Antibody substitutions against a Microbacterium LacI family regulator

This site asks a binder to cover greasy side chains while satisfying the charged groups beside them. A loop presents histidine, proline and arginine, and the adjoining helix displays phenylalanine and tryptophan next to a glutamate. The target is a LacI family DNA-binding transcriptional regulator from an unclassified Microbacterium, possibly just one domain of it.

Target sequence: MSGERAPTIEDVATAAHVSRSTVSRVINHDPRVSFAVWEAVTRAIQELAYIPDPSAQALARRRGAAPGAEPDAGPV

Starting antibody Fv: VH: EVQLVESGGGLVQPGGSLRLSCAASGFTLNSNIAHWVRQAPGKGLEWVAVILPETGATAYADSVKGRFTISADTSKNTAYLQMNSLRAEDTAVYYCARFRRSPEGGLDYWGQGTLVTVSS VL: DIQMTQSPSSLSASVGDRVTITCRASQDVDSYLAWYQQKPGKAPKLLIYSADTLASGVPSRFSGSGSGTDFTLTISSLQPEDFATYYCQQYYEVEPTFGQGTKVEIK

Predicted complex (target, then binder):
């Protein structure tokens, strides 16, 4: 319950009612998932503020407690 | 009036890069889904990539994965396709198209297309 | 992935003919199927979505039917402006795969 525990891929899988491997396929841009699964997983990622890239997650922690990852960032 | 306008096509050498733009008007890109679909000369339609700008979710055809990147700037109501390591087989007219998220679906509006030619 | 197979690849017909094009999916796509019309040098135009629902502004001579794996586009009385290439497309998966197209030519 403390705000310091970062969400995990397992938390995303639980929230989207899919396996961890299904979440990994969505994160890795696999186009062969069903549209319903794709929407459920991407919504869970957004709602939990899950950061799929460990480097981006570490950067977000250094910048302070901004809620959720920023999805907008143009090309890096 | 709903409109999509592609730009950024042209002639490029193999191994080169191009960035395509798809400017949307008459609707908010952020609440919709954008696709890139290409058509090689005299050939059928081939899907390339999709973005859901609201969440940033993306997916790619195997033929372009690792070389192409789809993105969106919702403040400019514009989607982009960054194409790197271009090959002759990437030569095509590139269309952007809107997909309605509701249960109806379908690519209901298409741009006019922009030609990409990859040739020495 | 889901492969879409259209039949025939081409056909010749006269104005006024009834034209039928079929599309078969390699797996069940429910009713998540669309049909497009494309004329040379133009972008595709959505004709039908959800297997059987006419898109806005599409003439009633166009109709779609089917669900699951087998789908049909019918033009009840072919008009001069209907000579084009037609594509089916599934959108059950995130990847919207297209059929290879059916060219309808004037006889």
């Amino acid at each position: 319950m403390s705000g310091e525990r970062a969400p995990t891929i397992e938390d995303v899988a639980t929230a989207a009612h899919v396996s961890r491997s299904t979440v990994s396929r969505v994160i890795n841009h696999d186009p062969r998932v069903s549209f319903a699964v794709w929407e459920a997983v991407t919504r869970a990622i957004q709602e939990l503020a899950y950061i799929p890239d460990p480097s981006a997650q570490a950067l977000a922690r250094r910048r302070g407690a901004a809620p959720g990852a920023e999805p907008d960032a143009g090309p890096v | 009036e709903v409109q999509l306008v592609e730009s950024g096509g042209g002639l490029v050498q193999p191994g080169g890069s191009l960035r395509l733009s798809c400017a949307a008007s008459g609707f908010t890109l952020n609440s919709n889904i954008a696709h890139w679909v290409r058509q090689a000369p005299g050939k059928g339609l081939e899907w390339v990539a999709v973005i859901l700008p609201e969440t940033g979710a993306t997916a790619y055809a195997d033929s372009v994965k690792g070389r192409f990147t789809i993105s969106a700037d919702t403040s400019k109501n514009t989607a982009y396709l960054q194409m790197n390591s271009l090959r002759a087989e990437d030569t095509a007219v590139y269309y952007c198209a809107r997909f309605r998220r509701s249960p109806e679906g379908g690519l209901d509006y298409w741009g006019q297309g922009t030609l990409v030619t990859v040739s020495s | 992935d889901i492969q879409m197979t259209q039949s025939p690849s081409s056909l010749s017909a006269s104005v006024g003919d009834r034209v039928t094009i079929t599309c078969r999916a390699s797996q069940d796509v429910d009713s998540y199927l669309a049909w497009y019309q494309q004329k040379p040098g133009k972008a595709p135009k959505l004709l039908i979505y959800s297997a059987d629902t006419l898109a806005s502004g599409v003439p009633s001579r166009f109709s779609g039917s089917g669900s699951g794996t087998d789908f049909t586009l019918t033009i009840s009385s072919l008009q001069p402006e209907d000579f084009a290439t037609y594509y089916c497309q599934q959108y059950y998966e995130v990847e919207p795969t297209f059929g290879q197209g059916t060219k309808v030519e004037i006889k």

All structures and changes in binding here are computed, not measured. Numbering runs sequentially along each chain. Binder residues are marked heavy or light, and unmarked ones belong to the target. Each design is made from the parent, the best sequence so far, and compared with it.

The first design combines heavy L52N, heavy G106A and light E95L. Heavy L52 rests on target W38, heavy G106 has no lasting contact, and light E95 holds P31 and forms a salt bridge with R32. With these substitutions applied, predicted binding is enhanced, and this becomes the parent. Heavy N52 stays on W38 and adds a hydrogen bond to E39, while heavy A106 makes no steady contact. Light L95 keeps the backbone hydrogen bond to P31 and lies along P31 and R32, whose charge now pairs with light D1. The individual contributions cannot be separated.

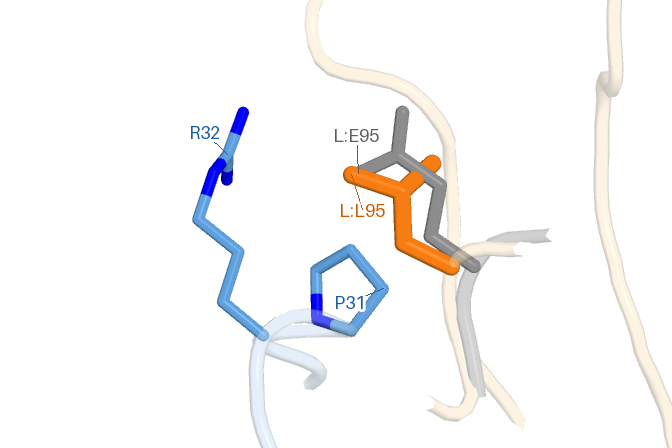
Light E95L beside target P31 and R32, with the old side chain gray, the new one orange and target residues blue. Dashes in these pictures mark polar contacts in a single prediction; some don't hold up in repeat predictions, and the text doesn't count them.

Light Y92I replaces a CDR-L3 tyrosine that leans on S34 and shares a backbone hydrogen bond with F35. The sequence containing it is predicted to bind with about unchanged tightness, so the parent stays. Isoleucine only grazes both residues, suggesting that the tyrosine ring is dispensable here.

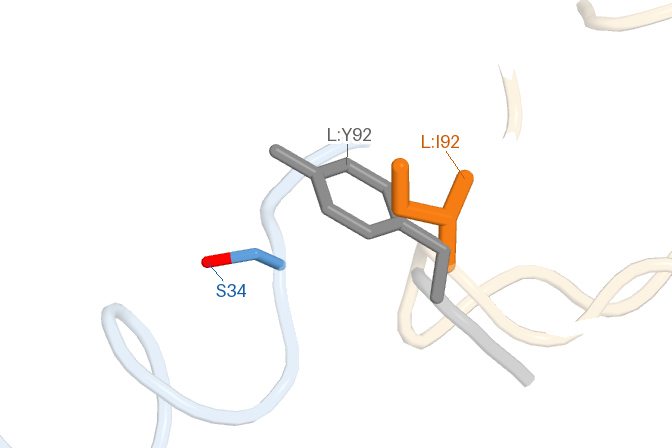
Light Y92I beside target S34.

Heavy F99Q changes a CDR-H3 ring that sits against F35. Edited this way, the binder is expected to bind far less strongly, and the substitution is dropped. No reliable pose emerges. In this parent, the aromatic contact may be an important part of the cover for F35.

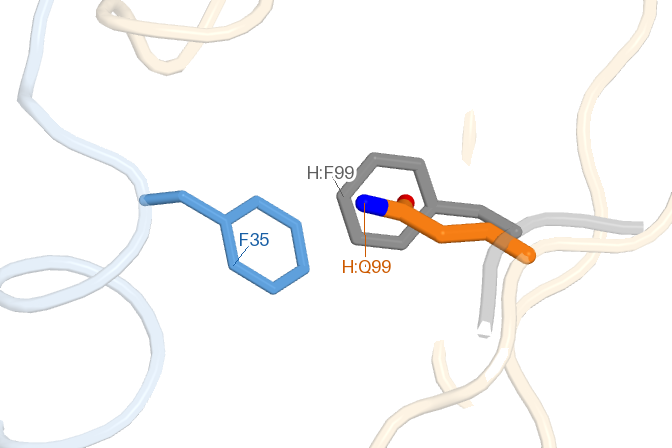
Heavy F99Q near target F35, laid onto the parent's pose.

Light P96M alters a CDR-L3 proline with no persistent target contact. For this variant, computed affinity improves greatly, making it the new parent. Methionine reaches F35. Its long, flexible, nonpolar side chain probably fills space beside the ring that proline cannot reach, though freeing the backbone could also help.

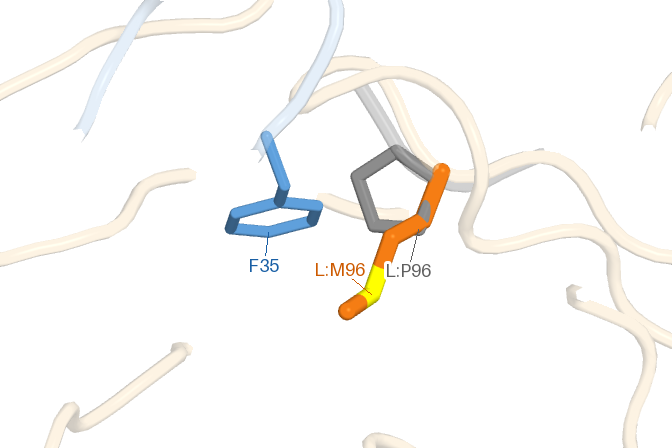
Light P96M beside target F35.

The next design joins heavy A59Y, light Y91F and light V94I. Heavy A59 touches P31, light Y91 skims F35, and light V94 nestles among P31, F35 and W38 with a backbone hydrogen bond to V33. With all three applied, predicted binding is sharply reduced, and the parent stands. The complex has no dependable arrangement. Added bulk around P31 is a plausible but untested cause.

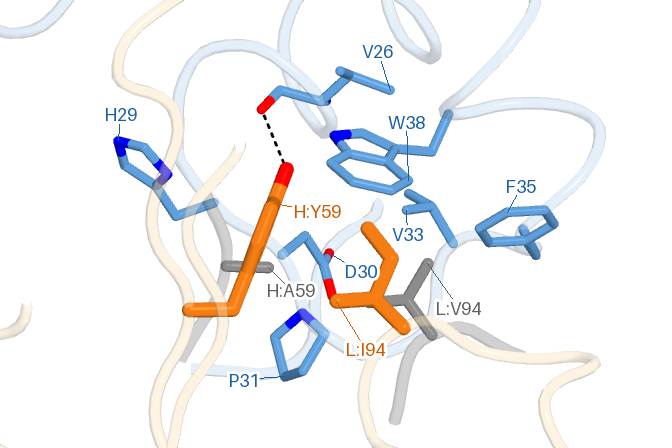
Light V94I and heavy A59Y among target residues including P31, V33, F35 and W38.

Heavy T55V comes with light Y91M and light Y92H. Heavy T55 brushes T42 and Q46, light Y91 brushes F35, and light Y92 has its contacts with S34 and F35. This sequence binds more loosely in the prediction and is set aside. Heavy V55 settles onto T42 and Q46, light M91 remains marginal, and light H92 loses the bond to F35. Light V94 gains a backbone bond to P31. These mixed changes do not identify a cause.

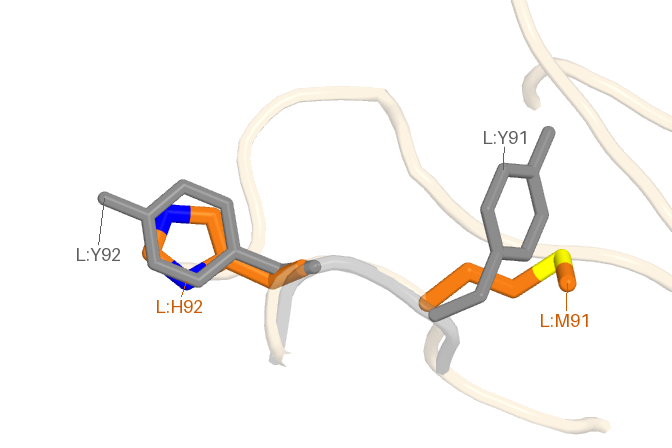
Light Y92H and light Y91M, with the parent laid onto the new pose and no target residue close enough to draw.

Heavy V50L, heavy N52T and light L95I change two CDR-H2 residues lying against W38 and the leucine on P31 and R32. So edited, the binder is expected to bind much less strongly, and the parent is kept. No convincing pose is found. Reshaping both contact areas at once may spoil the fit, but blame cannot be assigned.

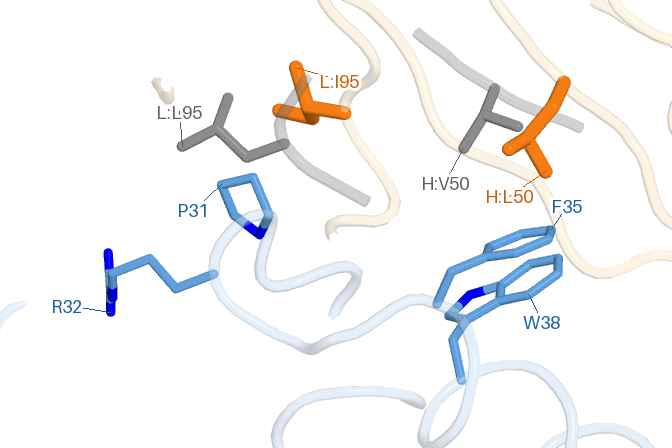
Light L95I and heavy V50L with target P31, R32, F35 and W38.

Heavy I51T changes a residue only faintly in contact with W38. Predicted affinity holds roughly steady, and the substitution is not carried forward. Threonine makes no lasting contact, so this position probably contributes little directly.

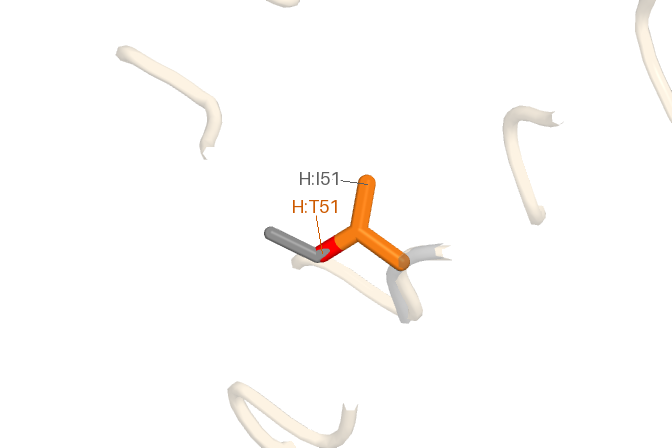
Heavy I51T, with no target residue close enough to draw.

Light V94T puts a hydroxyl in place of one methyl of the valine among P31, F35 and W38. With it applied, modelled binding is reduced, and valine stays. Threonine keeps P31, W38 and the bond to V33, and adds a backbone bond to P31, but loses F35. The two side chains are similar in shape, so polarity among nonpolar rings is the likely cost.

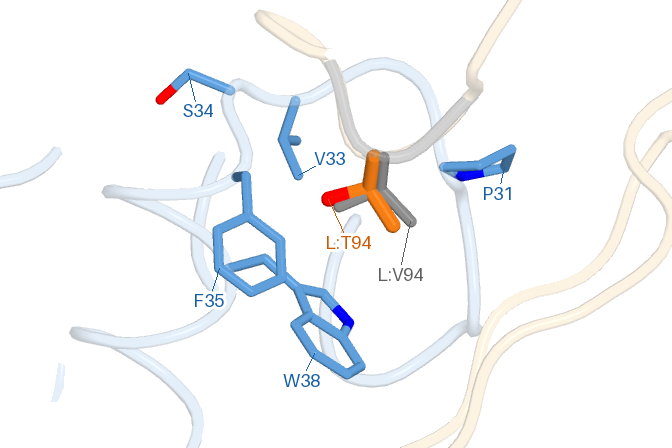
Light V94T with target P31, V33, S34, F35 and W38.

Heavy R101I removes a CDR-H3 arginine that forms a salt bridge with E39 while lying near the like-charged R43. The sequence containing it is predicted to bind more loosely and is not kept. Isoleucine touches E39 but cannot pair with its charge. The lost attraction apparently outweighs any relief from repulsion.

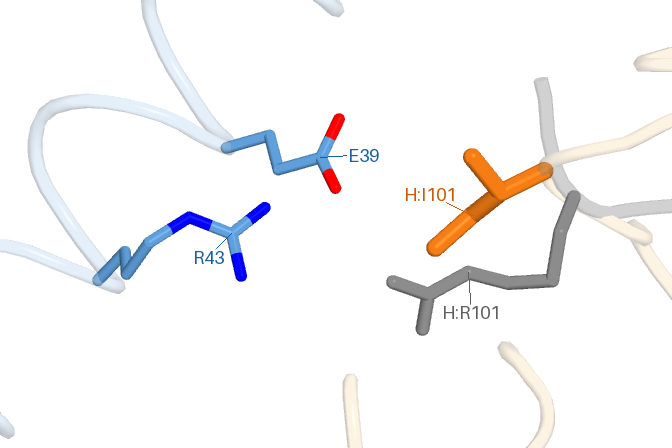
Heavy R101I with target E39 and R43.

Heavy I33V, heavy A57G and heavy F99Q are tried together. Heavy I33 grazes W38 and E39, heavy A57 rests on W38 and T42, and heavy F99 meets F35. With these changes the binder is expected to bind more strongly, and it becomes the parent. Heavy V33, heavy Q99 and heavy E104 all lie against F35, while heavy G57 hardly reaches W38 and T42. Heavy F99Q alone was very costly in an earlier parent. The smaller residues, or the light M96 acquired since, may let glutamine fit, but no design separates these possibilities.

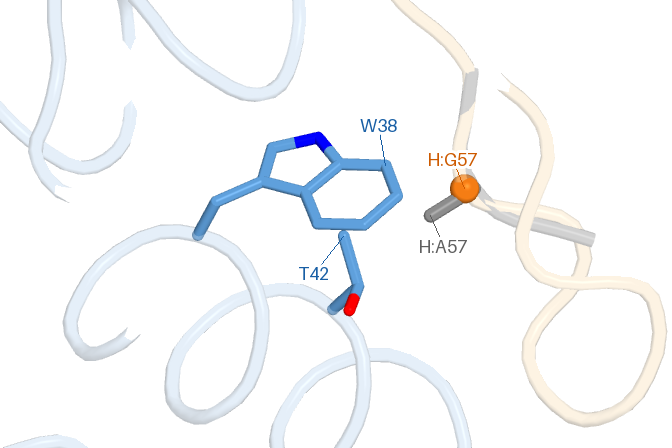
Heavy A57G near target W38 and T42, with the previous parent laid onto the new pose.

Heavy Q99F, light E93N and light L95E follow. Heavy Q99 contacts F35, light E93 lies on R32 and V33, and light L95 covers P31 and R32. For this variant, predicted affinity declines steeply, leaving the parent in place. No trustworthy pose results. Two of the substitutions restore starting residues, which may no longer suit their neighbours, but the lost charge at light 93 could also matter.

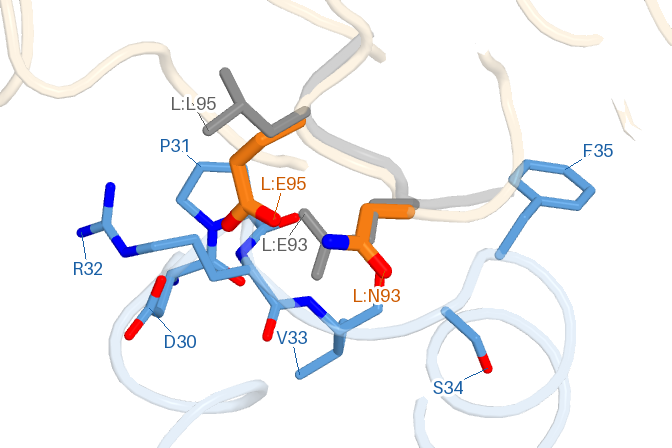
Light E93N and light L95E beside the target stretch from D30 to F35, laid onto the parent's pose.

Light Y92D puts an acid where tyrosine meets S34 and the F35 backbone. With it applied, predicted binding is greatly reduced, and it is discarded. The complex has no well-defined pose. Since isoleucine was tolerated earlier, the likely problem is a carboxylate partly shielded from water near the already acidic light E93, more than the missing ring.

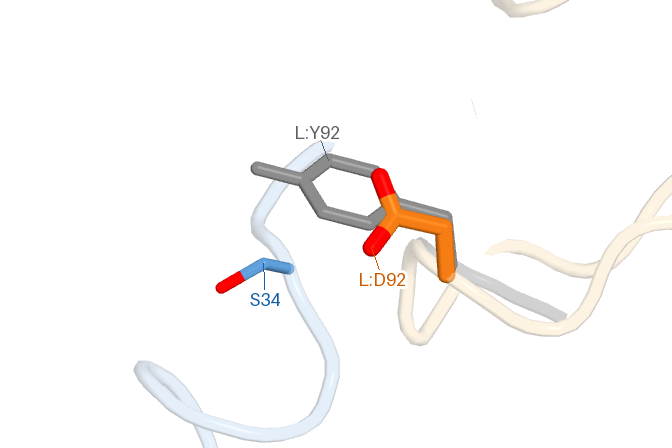
Light Y92D near target S34, laid onto the parent's pose.

Heavy G57R adds a long, charged side chain where glycine skirts W38 and T42. This sequence is predicted to bind about as tightly, and the parent remains. The pose is different, however, with arginine touching G74 near the target's C terminus and hydrogen bonding to its backbone. The tie therefore says little about whether arginine fits the original site.

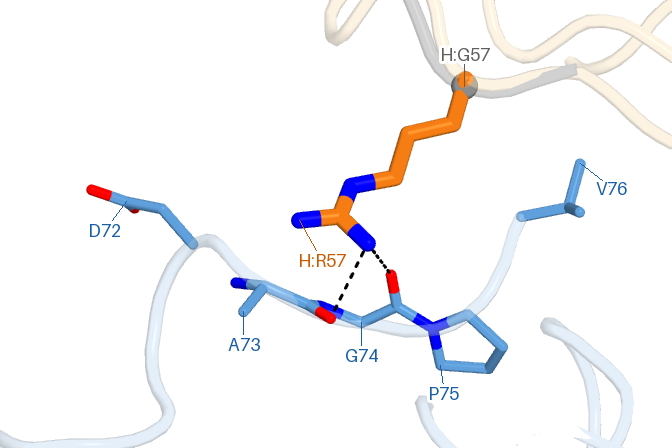
Heavy G57R near target D72 to V76, with the parent laid onto the new pose.

The next design carries heavy T55L, heavy A59I and light Y92N. Heavy T55 lies on T42 and R43, heavy A59 on P31, and light Y92 on S34 with its bond to F35. Edited this way, the binder is expected to bind about as strongly, so nothing is adopted. Heavy L55 keeps the same partners, heavy I59 extends to W38, heavy H35 meets F35, and light V94 draws closer to the loop. Meanwhile light N92 loses the F35 bond, heavy V33 leaves F35, and the hydrogen bonds from heavy N52 to E39 and heavy E54 to Q46 disappear. Gains and losses seem to cancel.

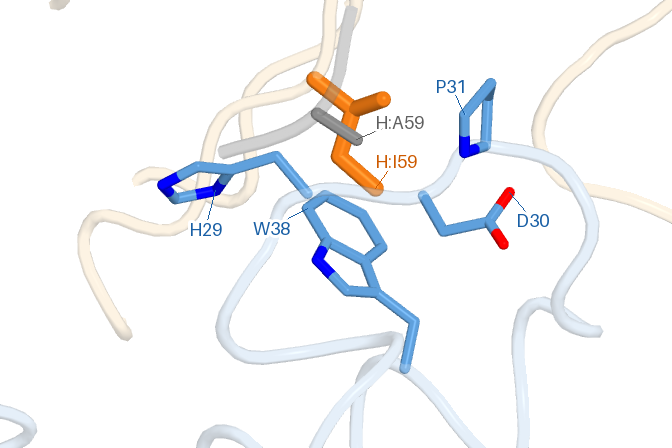
Heavy A59I with target H29, D30, P31 and W38.

Light L95F enlarges the leucine that covers P31 and R32 and bonds to the P31 backbone. For this variant, computed affinity declines sharply, and leucine is retained. The pose shifts, leaving phenylalanine on R32 alone. The rigid ring is probably too large to let the two loops meet as before.

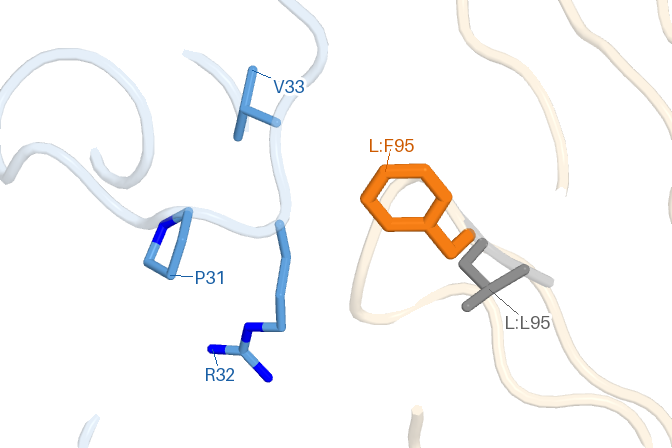
Light L95F near target P31, R32 and V33, with the parent laid onto the new pose.

Light L95I replaces that same leucine on P31 and R32 with its isomer. With it applied, predicted binding is reduced, and the parent stays. The contacts persist, and light V94 even gains a backbone bond to P31, so they do not explain the loss. Branching nearer the backbone may be a subtly poorer fit.

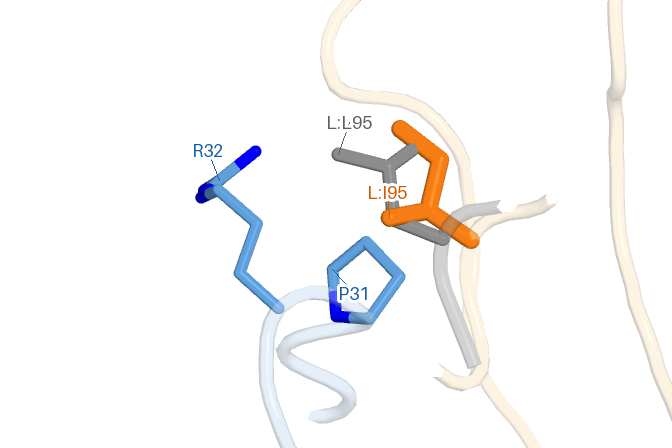
Light L95I beside target P31 and R32.

Heavy R101E reverses the charge of an arginine that, in this parent, only just reaches E39. The sequence containing it is predicted to bind far more loosely and is dropped. The pose changes, and glutamate finds no steady partner. Repulsion from E39 is a reasonable inference, consistent with the smaller loss from neutral isoleucine.

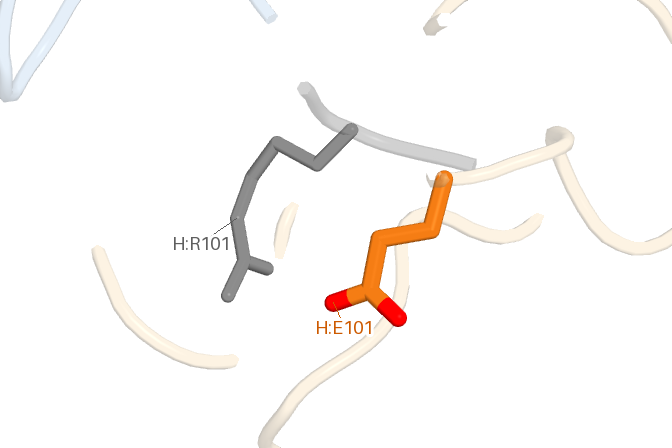
Heavy R101E, with the parent laid onto the new pose and no target residue close enough to draw.

The best design overall carries heavy I33V, L52N, A57G, F99Q and G106A, with light E95L and P96M. It is predicted to bind far better than the start, although confidence in its modelled interface is only moderate.

Final sequence: VH: EVQLVESGGGLVQPGGSLRLSCAASGFTLNSNVAHWVRQAPGKGLEWVAVINPETGGTAYADSVKGRFTISADTSKNTAYLQMNSLRAEDTAVYYCARQRRSPEGALDYWGQGTLVTVSS VL: DIQMTQSPSSLSASVGDRVTITCRASQDVDSYLAWYQQKPGKAPKLLIYSADTLASGVPSRFSGSGSGTDFTLTISSLQPEDFATYYCQQYYEVLMTFGQGTKVEIK

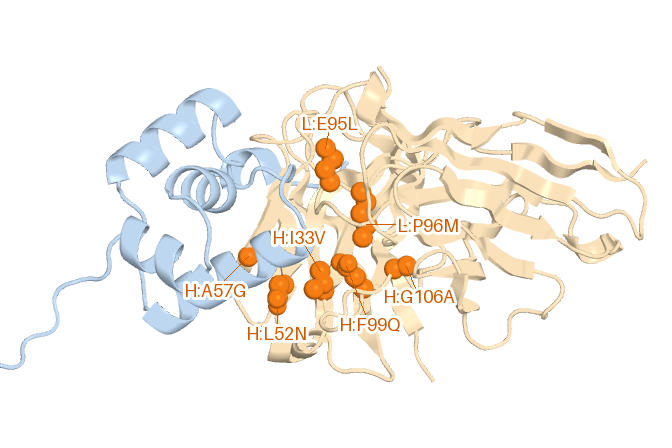
The final complex, with the target pale blue, the binder pale orange and side chains that differ from the start as orange spheres.

The predictions favor a close, largely nonpolar fit around target P31, F35 and W38. Light 94 prefers valine to polar threonine, and light 95 prefers leucine to isoleucine or phenylalanine. Their backbones hydrogen bond to V33 and P31, respectively. Methionine at light 96 gives the clearest single gain, although its F35 contact is not evident in the final model. Heavy V33, Q99 and E104 surround F35, with the glutamine favored only alongside other changes. Heavy V50 and N52 cover W38, and heavy W47 and A59 cover P31.

Around that core, the modelled interface has complementary polar groups. Heavy D62 and light D1 pair with R32, heavy T58 and Y60 hydrogen bond to H29, heavy N52 bonds to E39, and heavy 101 does best as arginine. Heavy 51 and light 92 tolerate some uncharged replacements. The predictions argue against acids at light 92 or heavy 101, polarity at light 94 and an aromatic ring at light 95.